# An antibody Fv against Pseudomonas japonica lysozyme

Target, lysozyme from Pseudomonas japonica (possibly a single domain of it): MRTSEAGLDLIKRFVGLRVTAYQDVVGVWTIGYGDTTGVRPGMVISASQADAMFRERIKSLEVDLGQLLKVPVNQGQWDALMSFALDLGLRNMGSSTLLRLLNAGNYAGAADQFLHWDRSGGKVVAGLHARRLAEQELFLGAAPSA

Starting Fv, with each chain numbered sequentially: VH: DVQLQESGPSLVKPSQTLSLTCSVTGDSSRVFVLSWIRKFPGNRLEYMGYVTYSGRTIYNPSLKSRISITRDTSKNQYYLDLNSVTTEDTATYYCANGLLVYWGQGTLVTVSA VL: DIVLTQSPATLSVTPGNSVSLSCRASQSVEFFLHWYQQKSHESPRLLIKFADILESGIPSRFSGSGSGTDFTLSINSVETEDFGMYFCQQFFDVPDTFGGGTKLEIK

All structures and binding effects described here come from computation, not from measurement.

## Light-chain aromatics and CDR-H2

Round 1 tries light F31Y/F32W, and the variant is predicted to perform far worse than the running best, which is the starting design. In that design these two CDR-L1 residues share the target's Phe14, with light Phe31 also lying against Arg13 and light Phe32 against Ala130. The variant cannot be placed on the target with confidence, so it offers no new contacts to compare. An added hydroxyl or a larger ring could disturb a close nonpolar fit, but the pair does not reveal which substitution is responsible.

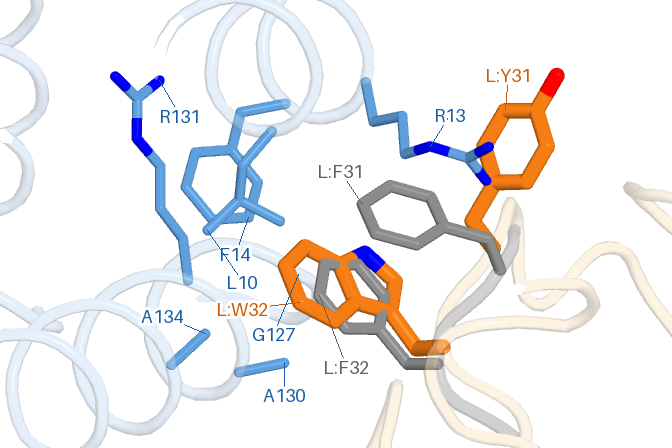
Light F31Y/F32W near target Arg13, Phe14 and Ala130, with old side chains in gray, new ones in orange and target residues in blue. Only one of the repeated predictions is pictured each time, with dashes for its possible hydrogen bonds; the text counts only contacts that most of the models share.

Round 2 evaluates light F32M, and the predicted effect on binding is unfavorable. Methionine reaches the same target residues as phenylalanine, Phe14 and Ala130, so the list of contacts does not explain the drop. A flat, rigid ring may simply fit against the target's Phe14 better than a flexible chain does.

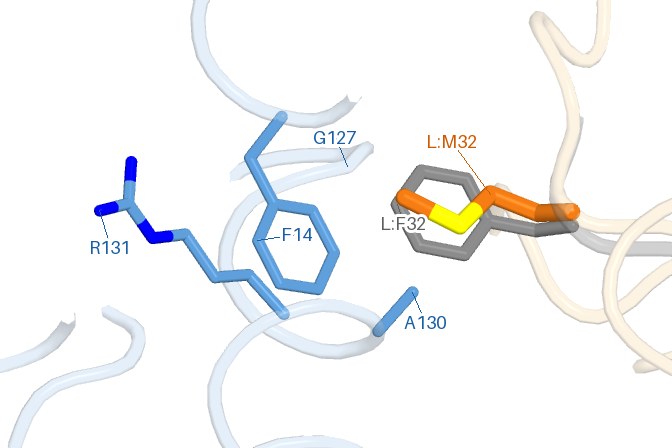
Light F32M with target Phe14, Gly127, Ala130 and Arg131.

In round 3, predicted affinity for the light F91Y variant goes down sharply. Light Phe91, in CDR-L3, rests on the target's Ala130, whereas the tyrosine variant yields no reliable model of the complex. The only chemical difference is a hydroxyl, which suggests that this site has no room or no hydrogen-bonding partner for a polar tip.

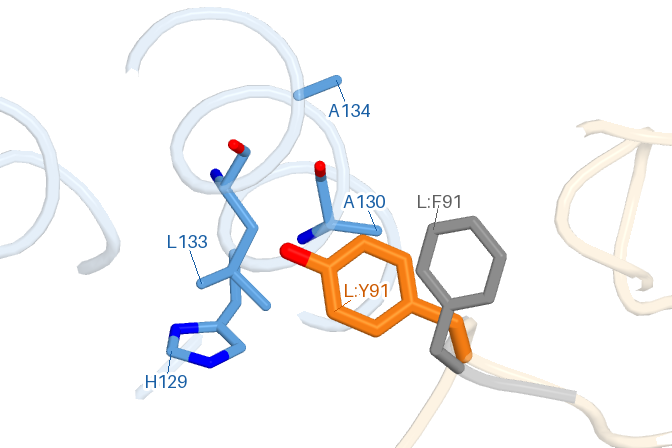
Light F91Y, with the variant laid onto the earlier design's pose, beside target His129, Ala130, Leu133 and Ala134.

Round 4 brings heavy R56W with light F92S, and modelled affinity stands far below that of the running best. Heavy Arg56, in CDR-H2, hydrogen-bonds to the backbone of the target's Leu115, though it also sits near the like charge of Arg119. Light Phe92 covers the target's Ala126 and Gly127 and makes a backbone-to-backbone hydrogen bond with Gly127. The variant's binding position is too uncertain to read. Tryptophan would relieve the charge repulsion but adds a bulky ring, while serine gives up most of a nonpolar surface, and either could be the costly change.

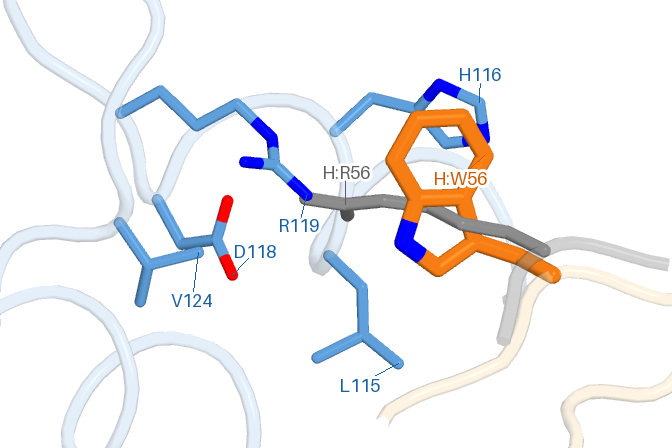
Heavy R56W with target Leu115, His116, Asp118, Arg119 and Val124.

The heavy Y53R/light F32H variant of round 5 is expected to perform much worse than the running best. Heavy Tyr53 lies against the target's Asp112 and hydrogen-bonds to it through the backbone. Arginine might seem a natural partner for that aspartate, but no dependable complex emerges to show such a pairing. Histidine, meanwhile, puts a smaller, polar ring where light Phe32 meets the target's Phe14 and Ala130. The two effects cannot be separated.

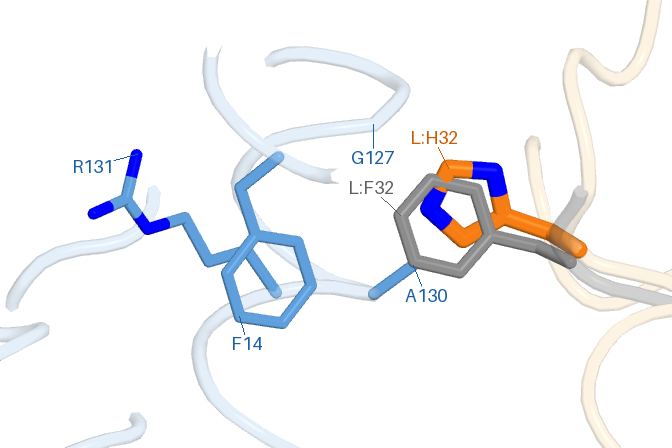
Light F32H, with the variant laid onto the earlier design's pose, beside target Phe14, Gly127, Ala130 and Arg131.

Round 6 tests light F31H alone, and the computed call is strongly unfavorable. Where phenylalanine lies against the target's Arg13 and Phe14, histidine hydrogen-bonds to their backbone and touches Gly16, and the whole Fv shifts. Heavy Phe32 leaves the target's Ala108 and Ala111 and picks up Gln136, while heavy Tyr53 no longer rests on Asp112. Heavy Val33 and Thr52 gain contact with the target's Leu133 and Leu115, respectively.

The new hydrogen bonds apparently do not make up for the disturbed fit. A preference for a nonpolar ring at light 31 would also be consistent with round 1. The starting design remains the running best.

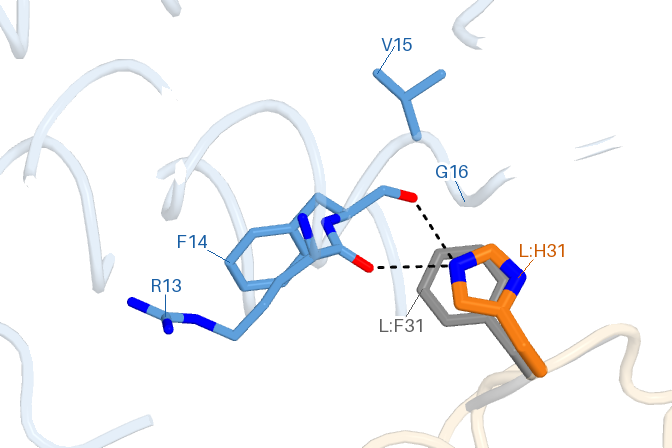
Light F31H, with the old binder laid onto the new pose, beside target Arg13, Phe14, Val15 and Gly16.

## CDR-L3 near His129

Round 7 introduces light V94L/D96A, and predicted affinity goes up. Light Val94 only grazes the target's His129, while the longer leucine settles against it. Light 96 has no lasting contact with the target as either aspartate or alanine. Elsewhere, heavy Tyr53 gains contact with the target's Ala108.

Filling the gap at His129 is a plausible source of the gain, but removing the aspartate's charge could also help indirectly, and neither substitution is tested alone. Both are carried forward in the new running best.

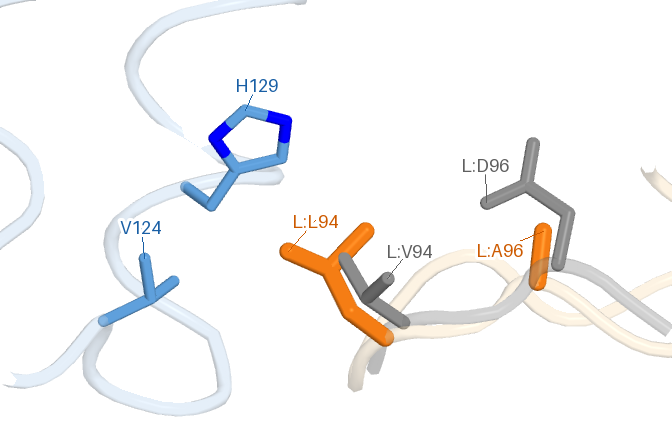
Light V94L/D96A with target Val124 and His129.

## The heavy-chain loops

After heavy F32A in round 8, computed affinity stands above that of the running best. In CDR-H1, the phenylalanine spans the target's Ala108, Ala111 and Leu140. Alanine gives these up and sits against Gln136, and light Phe92 loses its backbone hydrogen bond to the target's Gly127.

The contacts alone do not account for an improvement. One possibility is that the large ring crowds the target's helices and that a methyl group lets the loop sit more comfortably. Heavy F32A joins the running best.

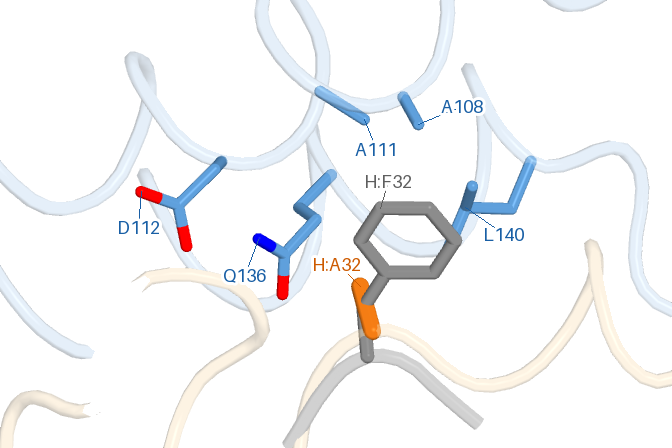
Heavy F32A with target Ala108, Ala111, Asp112, Gln136 and Leu140.

In round 9, the heavy R30Q/T52I variant is predicted to perform worse than the running best. Heavy Arg30 hydrogen-bonds to the backbone of Gly141, in a target loop, whereas the shorter glutamine merely brushes Leu140. Isoleucine at heavy 52 presses on the target's Asp112, which threonine only skims.

Heavy Arg56 regains its hydrogen bond to the target's Leu115 backbone, absent in the running best, and forms a salt bridge with Asp118, while heavy Tyr53 loses Ala108. The lost bond to Gly141 or a nonpolar group beside a carboxylate may outweigh these gains. Neither substitution is kept.

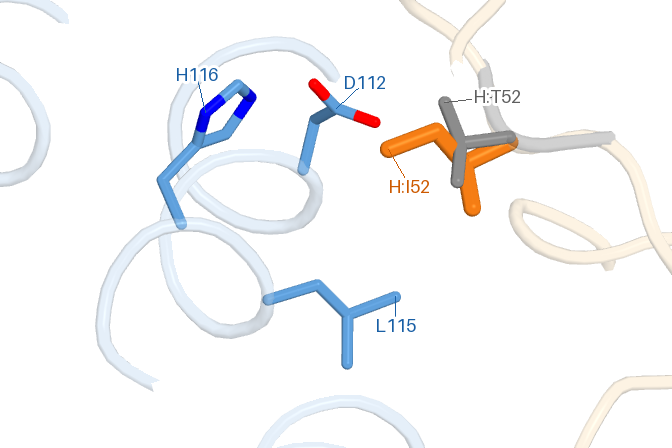
Heavy T52I with target Asp112, Leu115 and His116.

Round 10 evaluates heavy L99Y, and the modelled effect on binding is strongly unfavorable. Leucine in CDR-H3 fits against the target's Leu133 and Glu137. Tyrosine keeps both and adds Ala134, and light Phe50 newly reaches the target's Leu10. However, heavy Tyr50 no longer lies against His129, and heavy Ser54 loses its backbone hydrogen bond to Asp112. The larger side chain seems to gain local contact at the expense of how CDR-H2 sits.

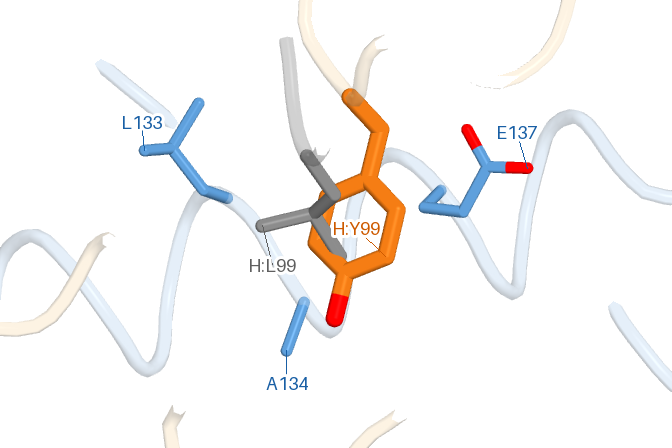
Heavy L99Y with target Leu133, Ala134 and Glu137.

With heavy V33Q/R56M in round 11, expected affinity goes down. Glutamine at heavy 33 stays as loosely associated with the target's Leu115, Leu133 and Gln136 as valine is. Heavy Arg56 rests on the target's His116 in the running best, while methionine makes only slight contact with Leu115. Heavy Tyr50 and Tyr53 also stop resting on His129 and Ala108, respectively.

As in round 4, removing the positive charge near the target's Arg119 brings no net benefit. Arginine's reach may be worth the repulsion, although both tests include a second substitution.

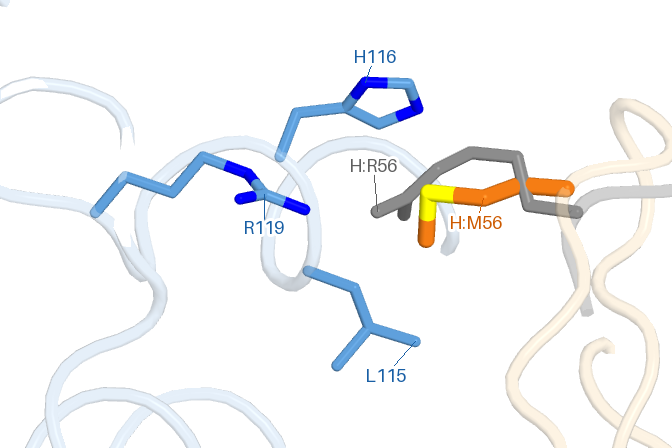
Heavy R56M with target Leu115, His116 and Arg119.

## CDR-L3 and the contacts around Asp112

Predicted affinity after light F91I, in round 12, stands far below that of the running best. Isoleucine is still nonpolar, but it hardly reaches the target's Ala130, on which phenylalanine rests. Taken with round 3, this suggests that the position needs both the length of the ring and an unsubstituted tip.

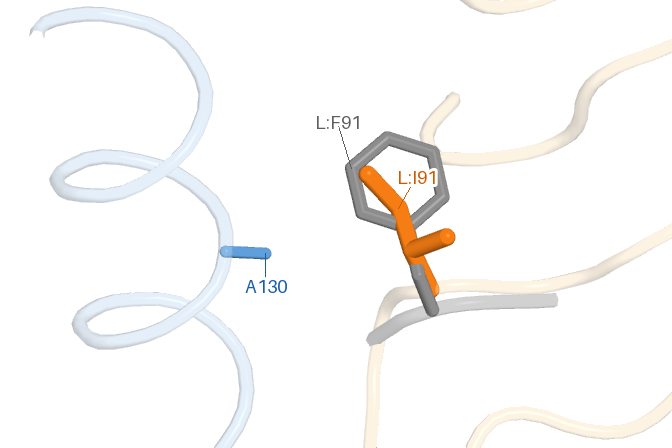
Light F91I with target Ala130.

Round 13 tries heavy S54G/Y102R, and the variant is predicted to perform on par with the running best. Glycine loses the serine's side-chain hydrogen bond to the target's Asp112 but keeps the backbone one. Heavy 102 stays peripheral, skimming the target's Glu137 as tyrosine and Ala142 as arginine. Light Phe92 recovers its backbone bond to Gly127. The serine hydroxyl may be dispensable, or its loss may be offset. The pair is not carried forward.

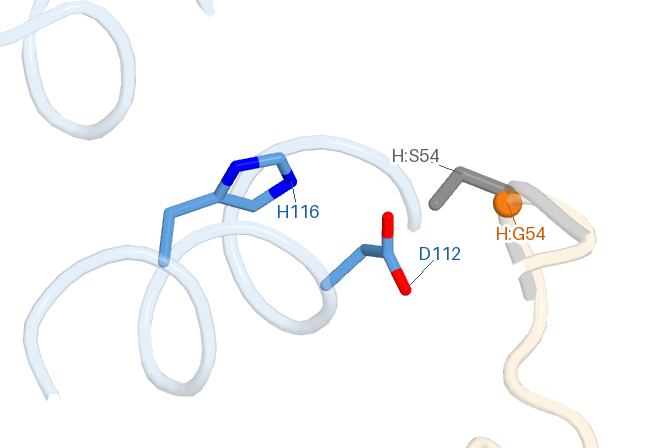
Heavy S54G with target Asp112 and His116.

Round 14 evaluates heavy R30N/Y53L, and the computed call is neutral. Leucine preserves the tyrosine's contacts with the target's Ala108 and Asp112, including the backbone hydrogen bond, so a ring does not appear necessary here. Asparagine at heavy 30 gives up the bond to Gly141 and only grazes Leu140. Heavy Arg56 bonds to the target's Leu115 backbone again, while heavy Ser54 loses its backbone bond to Asp112.

Since the Gly141 bond disappears here without a net penalty, its loss alone is an unconvincing explanation for round 9. The running best is unchanged.

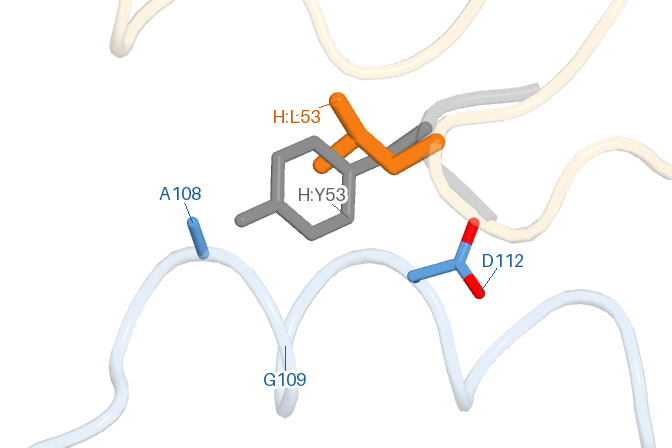
Heavy Y53L with target Ala108, Gly109 and Asp112.

In round 15, predicted affinity for the light F92Y variant stays about the same. Tyrosine covers the target's Ala126 and Gly127 just as phenylalanine does. Its hydroxyl presumably has room here, unlike at light 91. The substitution is not adopted.

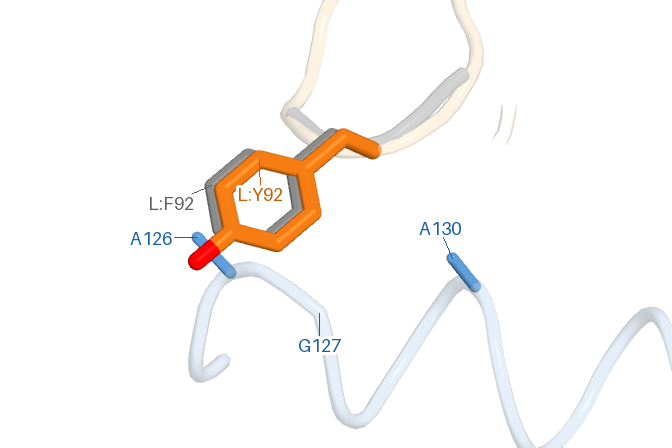
Light F92Y with target Ala126, Gly127 and Ala130.

## What the predictions favor

The best design overall combines heavy F32A with light V94L/D96A. Its interface is modelled with confidence, and it is predicted to bind far better than the starting design.

Final sequence: VH: DVQLQESGPSLVKPSQTLSLTCSVTGDSSRVAVLSWIRKFPGNRLEYMGYVTYSGRTIYNPSLKSRISITRDTSKNQYYLDLNSVTTEDTATYYCANGLLVYWGQGTLVTVSA VL: DIVLTQSPATLSVTPGNSVSLSCRASQSVEFFLHWYQQKSHESPRLLIKFADILESGIPSRFSGSGSGTDFTLSINSVETEDFGMYFCQQFFDLPATFGGGTKLEIK

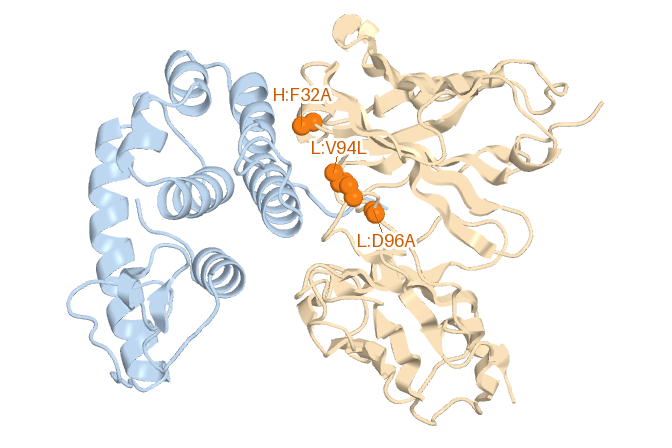
The whole final complex, with the target in pale blue, the binder in pale orange and the side chains that differ from the start as orange spheres.

The predictions favor phenylalanine at light 31, 32 and 91, covering the target's Arg13, Phe14 and Ala130. Light 92 accepts either phenylalanine or tyrosine over Ala126 and Gly127. Leucine at light 94 against His129 is favored together with alanine at light 96. On the heavy chain, position 32 does better as a small alanine beside Gln136, and position 99 as leucine against Leu133 and Glu137.

CDR-H2 holds the target's Asp112 largely through its backbone, and it tolerates leucine at heavy 53 or glycine at heavy 54 in the pairs tried. Heavy Arg56 is best left in place, on the evidence of paired substitutions only. The final model also has heavy Tyr50 hydrogen-bonded to His129, heavy Asn97 to Glu137 and light Phe50 to Arg13 through the backbone, with light Asp52 forming a salt bridge to Arg13. None of these positions is varied, so their importance is untested.

The predictions argue against histidine at light 31, methionine at light 32, tyrosine or isoleucine at light 91, and a large ring at heavy 32 or 99. Added hydrogen bonds and contacts are a poor guide on this target when they come with a disturbed fit elsewhere.